# Reading an antibody interface with a Spo0E-like protein

The target is a Spo0E-like sporulation regulatory protein from Listeria.

Target sequence: MISERQKLLNSIYQQLATVRTHSERYAENVSEKMLNASNKELELILGDVISYQLDYERKMENHPPRRRGDYDYR

Starting antibody Fv, numbered sequentially along each chain: VH: EVQLVESGGGLVQPGGSLRLSCATSGYISSWDPLHWMRQAPGKGLEWVAGILELIALTSYADSVKGRFTISVDKSKNTLYLQMNSLRAEDTAVYYCARNRFGKGRNGPIGPDVWGQGTLVTVSS VL: DIQMTQSPSSLSASVGDRVTITCRASQDLSGNLNWYQQKPGKAPKLLIYYASTLQSGVPSRFSGSGSGTDYTLTISSLQPEDFATYYCQQLFLVILTFGAGTKVEIK

Here is the predicted structure of the unmutated complex.
């Protein structure tokens, strides 16, 4: 059975996997906040991470990143 | 590269306890889930437990909930499975495995590195 | 939990045959489906992940396809080393589910 908490954790984790490619410190800080977070706190964290990624993408529309050859998904 | 070696298997009586160890070598990211699987003689693969240390998340198959505990000791680079209240149906080869991100993906791909297995026999 | 139905449970085939194994899930996996090969006495080996991506070092005669609830592993020309048991596997973060397996035997 996949609980509501498990679904929230998975959603945040997937968002953080994207965010960590350009904002590793922020992603680490979020993972620390997830420790012992309530489901209500996790919902807020998910919203914050989504907003953070959207803000990053808006910045990149105006200042496209230089090409990097390697990936950072480890 | 990454290598996993299980140990701690053996013969134990029903109701007994046993702790399995999985020594890890090479780089394993805190973002990679770790798992225990098992396979009873002549049977298929069964997932037992998983852990994601990054966020202290653990999960267990219904058949082992309340009896088994998965844990990691980062200082020793070792994954553990504490097995209590053992039953005959827990007899199996136990494997540990690492689950990493796929290239160009934003999530784990599934267990891609497995140990060789350690046999647990629960019998009078 | 997600239930996985793997078909057939066993099959007999000759070297050179095209072999197809299917896996059906009780709900949409959105491509989060893997295939494993296991030979007697050995740990499983990852062949294909995310339904169709071939793991490094796996021969190109192996391919995977499918979406939603229905997935297929194909071996285009069976080789002697391909006689083994094959498992599909679904994952959701730290939770895994394996199919019951398909034993591929020499005819």
């Amino acid at each position: 059975m996949i609980s509501e908490r498990q679904k929230l954790l998975n959603s945040i984790y997937q968002q953080l996997a994207t965010v960590r490619t350009h904002s590793e410190r922020y992603a680490e800080n979020v993972s620390e906040k997830m420790l012992n977070a309530s489901n209500k706190e996790l919902e807020l964290i998910l919203g914050d991470v989504i907003s953070y990624q959207l803000d990053y993408e808006r910045k990149m529309e105006n200042h496209p990143p230089r090409r990097r050859g390697d990936y950072d998904y480890r | 590269e990454v290598q996993l070696v299980e140990s701690g298997g053996g013969l134990v009586q029903p109701g007994g306890s046993l702790r399995l160890s999985c020594a890890t070598s090479g780089y394993i990211s805190s973002w990679d889930p770790l798992h225990w699987m098992r396979q009873a003689p002549g049977k298929g693969l069964e997932w037992v437990a998983g852990i994601l240390e990054l966020i202290a998340l653990t999960s267990y198959a219904d058949s082992v909930k309340g009896r088994f505990t998965i844990s990691v000791d980062k200082s020793k680079n070792t994954l553990y499975l504490q097995m209590n209240s053992l039953r005959a149906e827990d007899t199996a080869v136990y494997y540990c495995a690492r689950n990493r991100f796929g290239k160009g993906r934003n999530g784990p791909i599934g267990p891609d590195v497995w140990g060789q297995g350690t046999l647990v026999t629960v019998s009078s | 939990d997600i239930q996985m139905t793997q078909s057939p449970s066993s099959l007999s085939a000759s070297v050179g045959d095209r072999v197809t194994i299917t896996c059906r899930a009780s709900q949409d996996l959105s491509g989060n489906l893997n295939w494993y090969q296991q030979k007697p006495g050995k740990a499983p080996k990852l062949l294909i992940y995310y339904a169709s991506t071939l793991q490094s070092g796996v021969p190109s005669r192996f391919s995977g396809s499918g979406s939603g609830t229905d997935y297929t592993l194909t071996i285009s020309s069976l080789q002697p080393e391909d006689f083994a048991t094959y498992y599909c596997q679904q994952l959701f973060l730290v939770i895994l589910t394996f199919g019951a397996g398909t034993k591929v035997e020499i005819k």

All structures here are computer models, and every effect on binding is predicted from them rather than measured.

## The loops around target Y13 and L9

The first variant combines heavy S29G and L54Y. Heavy S29 grazes target R20, while heavy L54 rests against target Y13 and S31. For this variant, the predicted strength of binding shrinks sharply. No reliable bound arrangement emerges to explain why, and the starting sequence remains the working design.

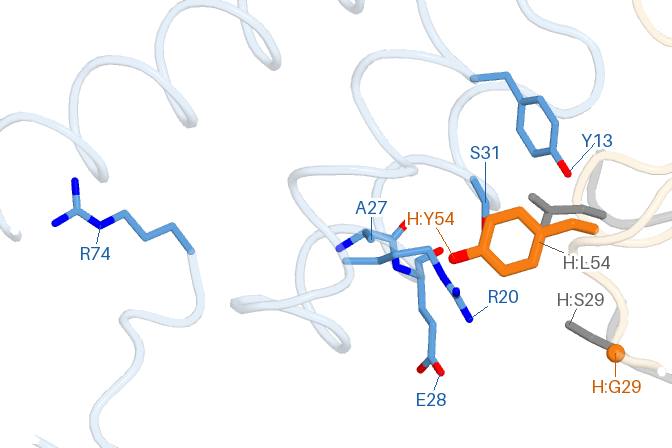
Heavy L54Y and S29G, with old side chains gray and new ones orange, near target Y13, R20 and S31 in blue. Dashes in these pictures mark polar contacts in a single prediction; a bond that most other predictions lack is treated as absent in the text.

Heavy E53P and light L96A replace two residues with no lasting target contact. The modelled interface after these changes is plausibly more stable, and both enter the working design. Neither new residue engages the target, but the binder shifts: heavy K103 meets target R20, and heavy G104 and light D1 form backbone-to-backbone hydrogen bonds with target A17 and M1, respectively. Rigid proline or smaller alanine may help by reshaping a loop.

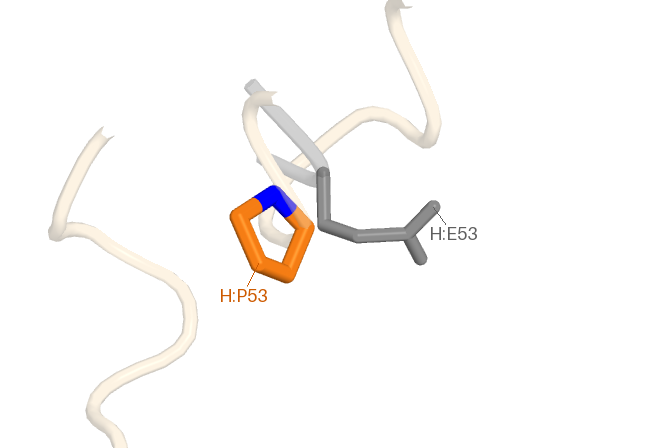
Heavy E53P, with no target residue close enough to draw.

Next come heavy F101M and light L93Y. Heavy F101 lies against target Y13, L16, A17 and R20; light L93 touches target L9 and Y13 and hydrogen-bonds to N10 through its backbone. Predicted affinity falls far below that of the working design. The complex cannot be modelled reliably, leaving the cause unresolved.

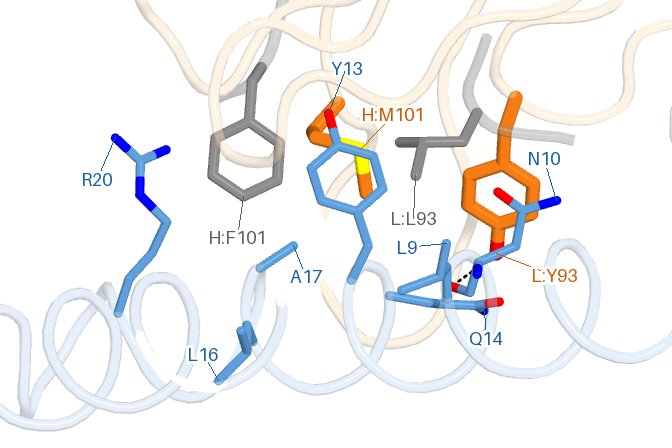
Heavy F101M and light L93Y near target L9, N10, Y13, A17 and R20.

Heavy L52I and P108K alter two residues that touch target Y13. With this pair, predicted binding suffers. The isoleucine still reaches target Y13, but the lysine instead contacts and hydrogen-bonds to target Q14. That polar contact may be a poor exchange for proline against an aromatic ring.

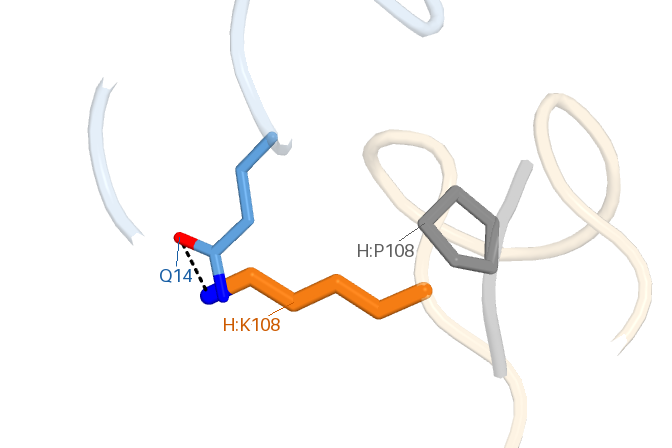
Heavy P108K beside target Q14, with the old binder laid onto the new pose.

Heavy I55L and L57F change the residues touching target S31 and L9, respectively. The computed strength of binding shrinks. Heavy L55 now meets target L9 and L35, and heavy F57 spreads across target R5, Q6 and L9. Meanwhile, light Q27 loses target I2 and light I95 loses target Q6, suggesting that extra bulk here unsettles the light chain's hold.

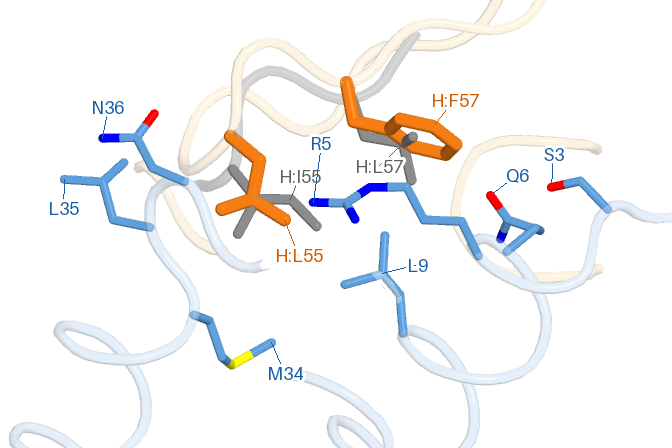
Heavy I55L and L57F near target R5, Q6, L9 and L35, with the old binder laid onto the new pose.

Heavy G107A comes with light L93F. The glycine skims target A17, while the leucine contacts target L9, N10 and Y13. The resulting interface is predicted to be less stable. The alanine makes no lasting contact, and the phenylalanine keeps the leucine's partners, but light N32 loses its hydrogen bond to target N10. The larger ring may disturb this polar pairing.

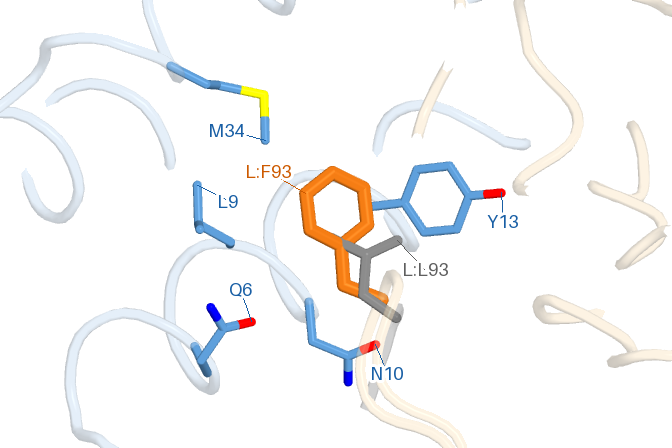
Light L93F beside target L9, N10 and Y13.

## From the target's N-terminus to E24

Light Q27L and N32H replace two amides. Light Q27 touches target M1 and I2 and hydrogen-bonds to the latter's backbone; light N32 hydrogen-bonds to target N10 and Q14. Expected affinity decreases steeply relative to the working design. The leucine loses contact, the histidine only brushes target Q14, and the backbone bonds from light D1 and L93 vanish. Leucine's side chain cannot hydrogen-bond, and histidine probably lacks the geometry to replace asparagine.

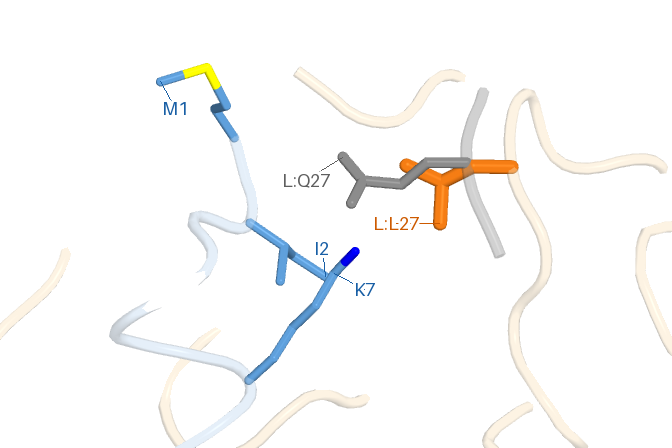
Light Q27L near target M1, I2 and K7.

Heavy G102S accompanies light L33V. The glycine grazes target A17 and R20, and the leucine has no stable target contact. With these changes, predicted binding improves, and both join the working design. The serine merely brushes target A17 and the valine stays out of contact, but heavy K103 gains a salt bridge to target E24. Either change may help position that charge pair indirectly.

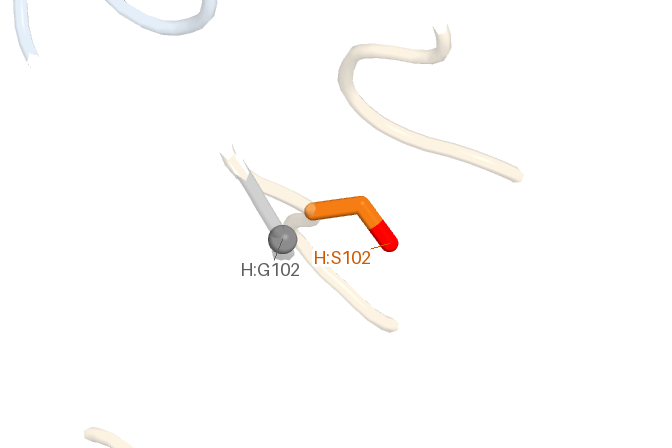
Heavy G102S, with no target residue near enough to show.

In heavy F101W and R105L, the original phenylalanine covers target Y13, L16, A17 and R20, and the arginine skims target T18. The modelled strength of binding shrinks. The leucine settles against target T18, but the tryptophan misses target L16, and heavy K103 loses its salt bridge. The loop seems to adopt a less favorable fit.

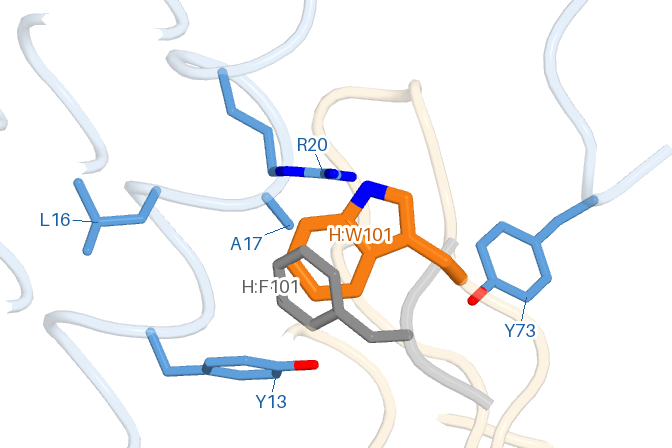
Heavy F101W among target Y13, L16, A17 and R20.

Heavy G104F is paired with light F92L. The glycine shares a backbone hydrogen bond with target A17, and light F92 lies against target I2, K7 and N10. The modelled interface is plausibly much less stable. Heavy F104 loses the bond, light L92 trades target K7 for Q6, and heavy F101 leaves target R20. Glycine may permit a backbone shape that larger residues resist.

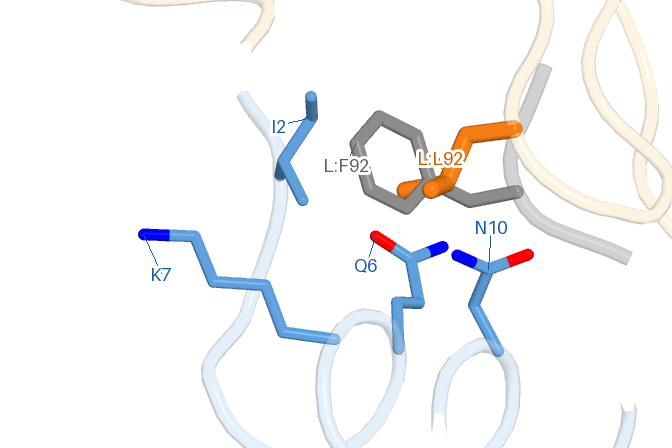
Light F92L beside target I2, Q6, K7 and N10.

Heavy S102G and G107L change two residues that only graze target A17. Predicted affinity is roughly maintained, and the working design stays as it is. The restored glycine brushes target A17 and R20, and the leucine brushes target Q14. Unless the effects cancel, heavy S102 is dispensable and heavy position 107 tolerates bulk, which points to light L93F rather than heavy G107A in their earlier pairing.

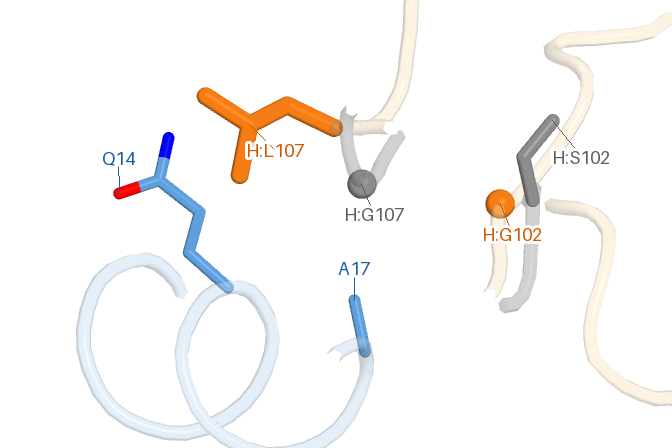
Heavy G107L and S102G near target Q14 and A17.

Heavy G104S and light D28N replace the glycine bonded to target A17 and an aspartate skimming target K7. Here, computed binding suffers. The asparagine still skims target K7, but the serine loses the backbone bond, and heavy K103 parts from target R20 and E24. Small and large replacements both lose that bond, supporting a need for glycine, although removing the aspartate's charge may also matter.

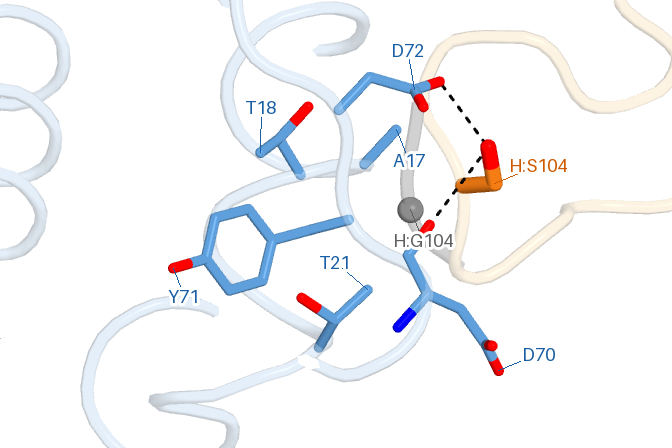
Heavy G104S near target A17, T18 and T21.

## The flanks of the site

The next variant carries heavy I55S and light D28Y. The isoleucine rests on target S31 and L35, and the aspartate lies at the edge of target K7. The expected strength of binding shrinks greatly. The serine scarcely reaches the isoleucine's partners, the tyrosine finds no steady contact, and light Q27 and N32 lose their hydrogen bonds. Weaker hydrophobic packing and a disturbed light-chain loop could both contribute.

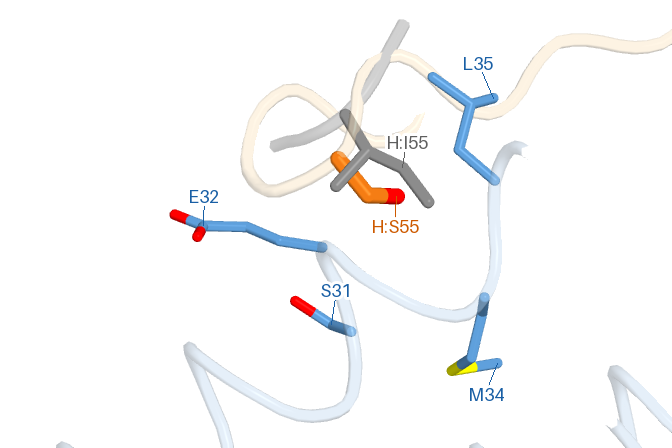
Heavy I55S beside target S31, M34 and L35.

Heavy W31R and K103L follow. The tryptophan spans target Y13, L16, R20, A27 and E28, with its backbone bonded to Y13; the lysine touches target R20 and pairs with E24. The interface is predicted to be far less stable. The arginine keeps the backbone bond and forms salt bridges with target E24 and E28, but packs only against the like-charged target R20. The leucine retains only target R20. New charge pairs apparently cannot repay the lost aromatic surface and lysine bridge.

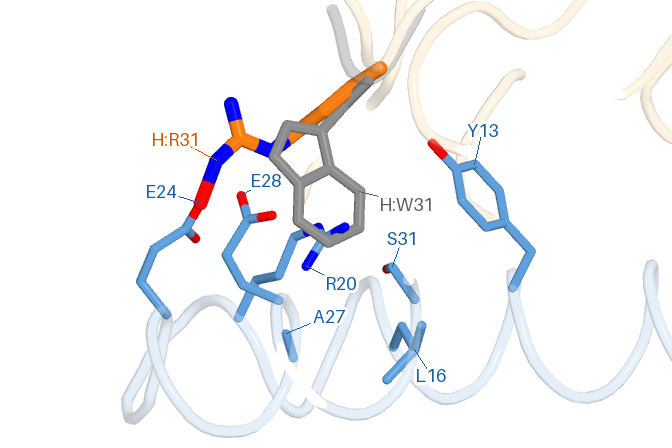
Heavy W31R among target Y13, R20, E24 and E28.

Heavy K103Y and light F92Y replace that same lysine and the ring covering target I2, K7 and N10. Against the working design, predicted affinity decreases sharply. Light Y92 keeps its partners, while heavy Y103 touches target R20 and T21 and hydrogen-bonds to the former. Losing the salt bridge to target E24 is a likely cost, though the added light-chain hydroxyl cannot be ruled out.

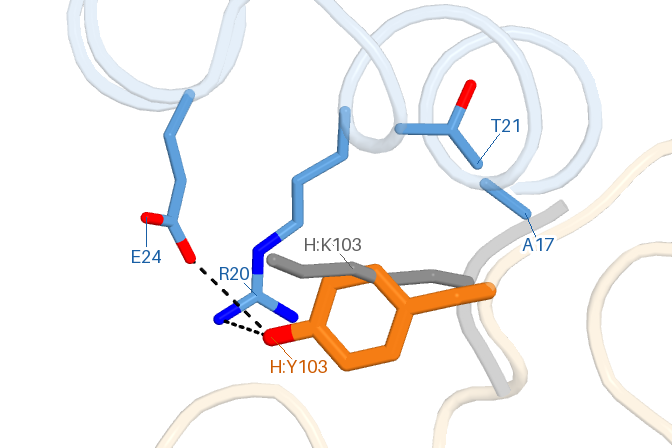
Heavy K103Y near target R20, T21 and E24.

Heavy L57K comes with light L91Y. Heavy L57 sits against target L9 and L35, while light L91 just reaches target N10. Modelled binding suffers badly. The lysine gives up both contacts and lies near positively charged target R5, and the tyrosine makes no lasting contact. Exchanging hydrophobic packing for repulsion probably contributes.

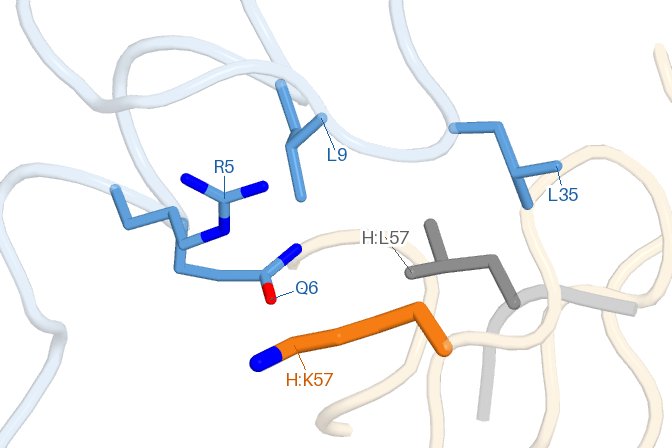
Heavy L57K beside target R5, L9 and L35.

Light Y50F and I95T alter a tyrosine grazing target Q14 and an isoleucine touching target I2 and Q6. The predicted strength of binding persists at about the same level, and neither change is kept. The phenylalanine still grazes target Q14. The threonine loses target I2 but adds a hydrogen bond to target Q6, perhaps an even trade.

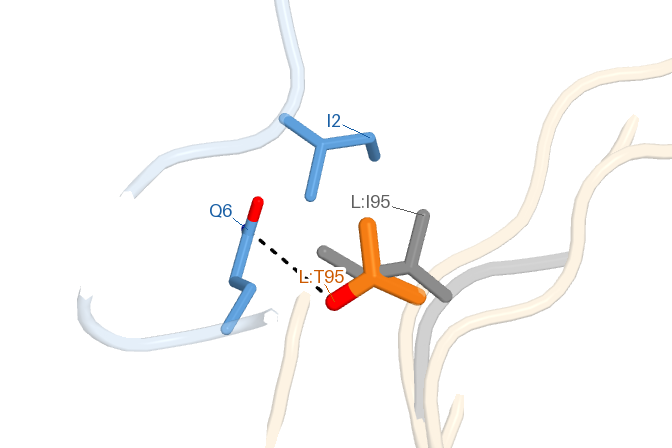
Light I95T beside target I2 and Q6.

## The interface as a whole

The best design carries heavy E53P and G102S with light L33V and L96A. It is predicted to bind far better than the start, with moderate confidence in the modelled interface.

Final sequence: VH: EVQLVESGGGLVQPGGSLRLSCATSGYISSWDPLHWMRQAPGKGLEWVAGILPLIALTSYADSVKGRFTISVDKSKNTLYLQMNSLRAEDTAVYYCARNRFSKGRNGPIGPDVWGQGTLVTVSS VL: DIQMTQSPSSLSASVGDRVTITCRASQDLSGNVNWYQQKPGKAPKLLIYYASTLQSGVPSRFSGSGSGTDYTLTISSLQPEDFATYYCQQLFLVIATFGAGTKVEIK

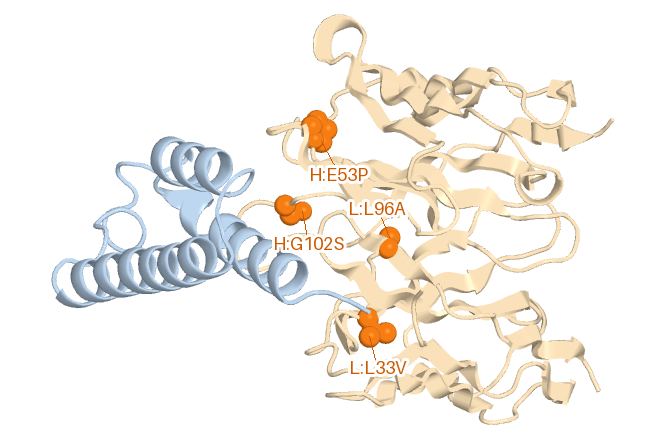
The final complex, with the target pale blue, the binder pale orange and side chains that differ from the start as orange spheres.

Because the changes come in pairs, preferences at single positions are inferences. The predictions favor aromatic heavy W31 and F101 over target Y13, L16 and R20, flanked by medium-sized hydrophobic residues: heavy L52, I55 and L57, and light L93. They favor a positive charge at heavy 103 for target E24 and glycine at heavy 104 for the backbone bond to target A17. Toward the target's N-terminus, they favor the hydrogen-bonding amides of light Q27 and N32 and the ring of light F92.

The predicted gains come from residues with little or no target contact, which may position these side chains. The models argue against enlarging well-fitted residues, trading hydrophobic packing for polar contacts, and placing a positive charge beside target R5.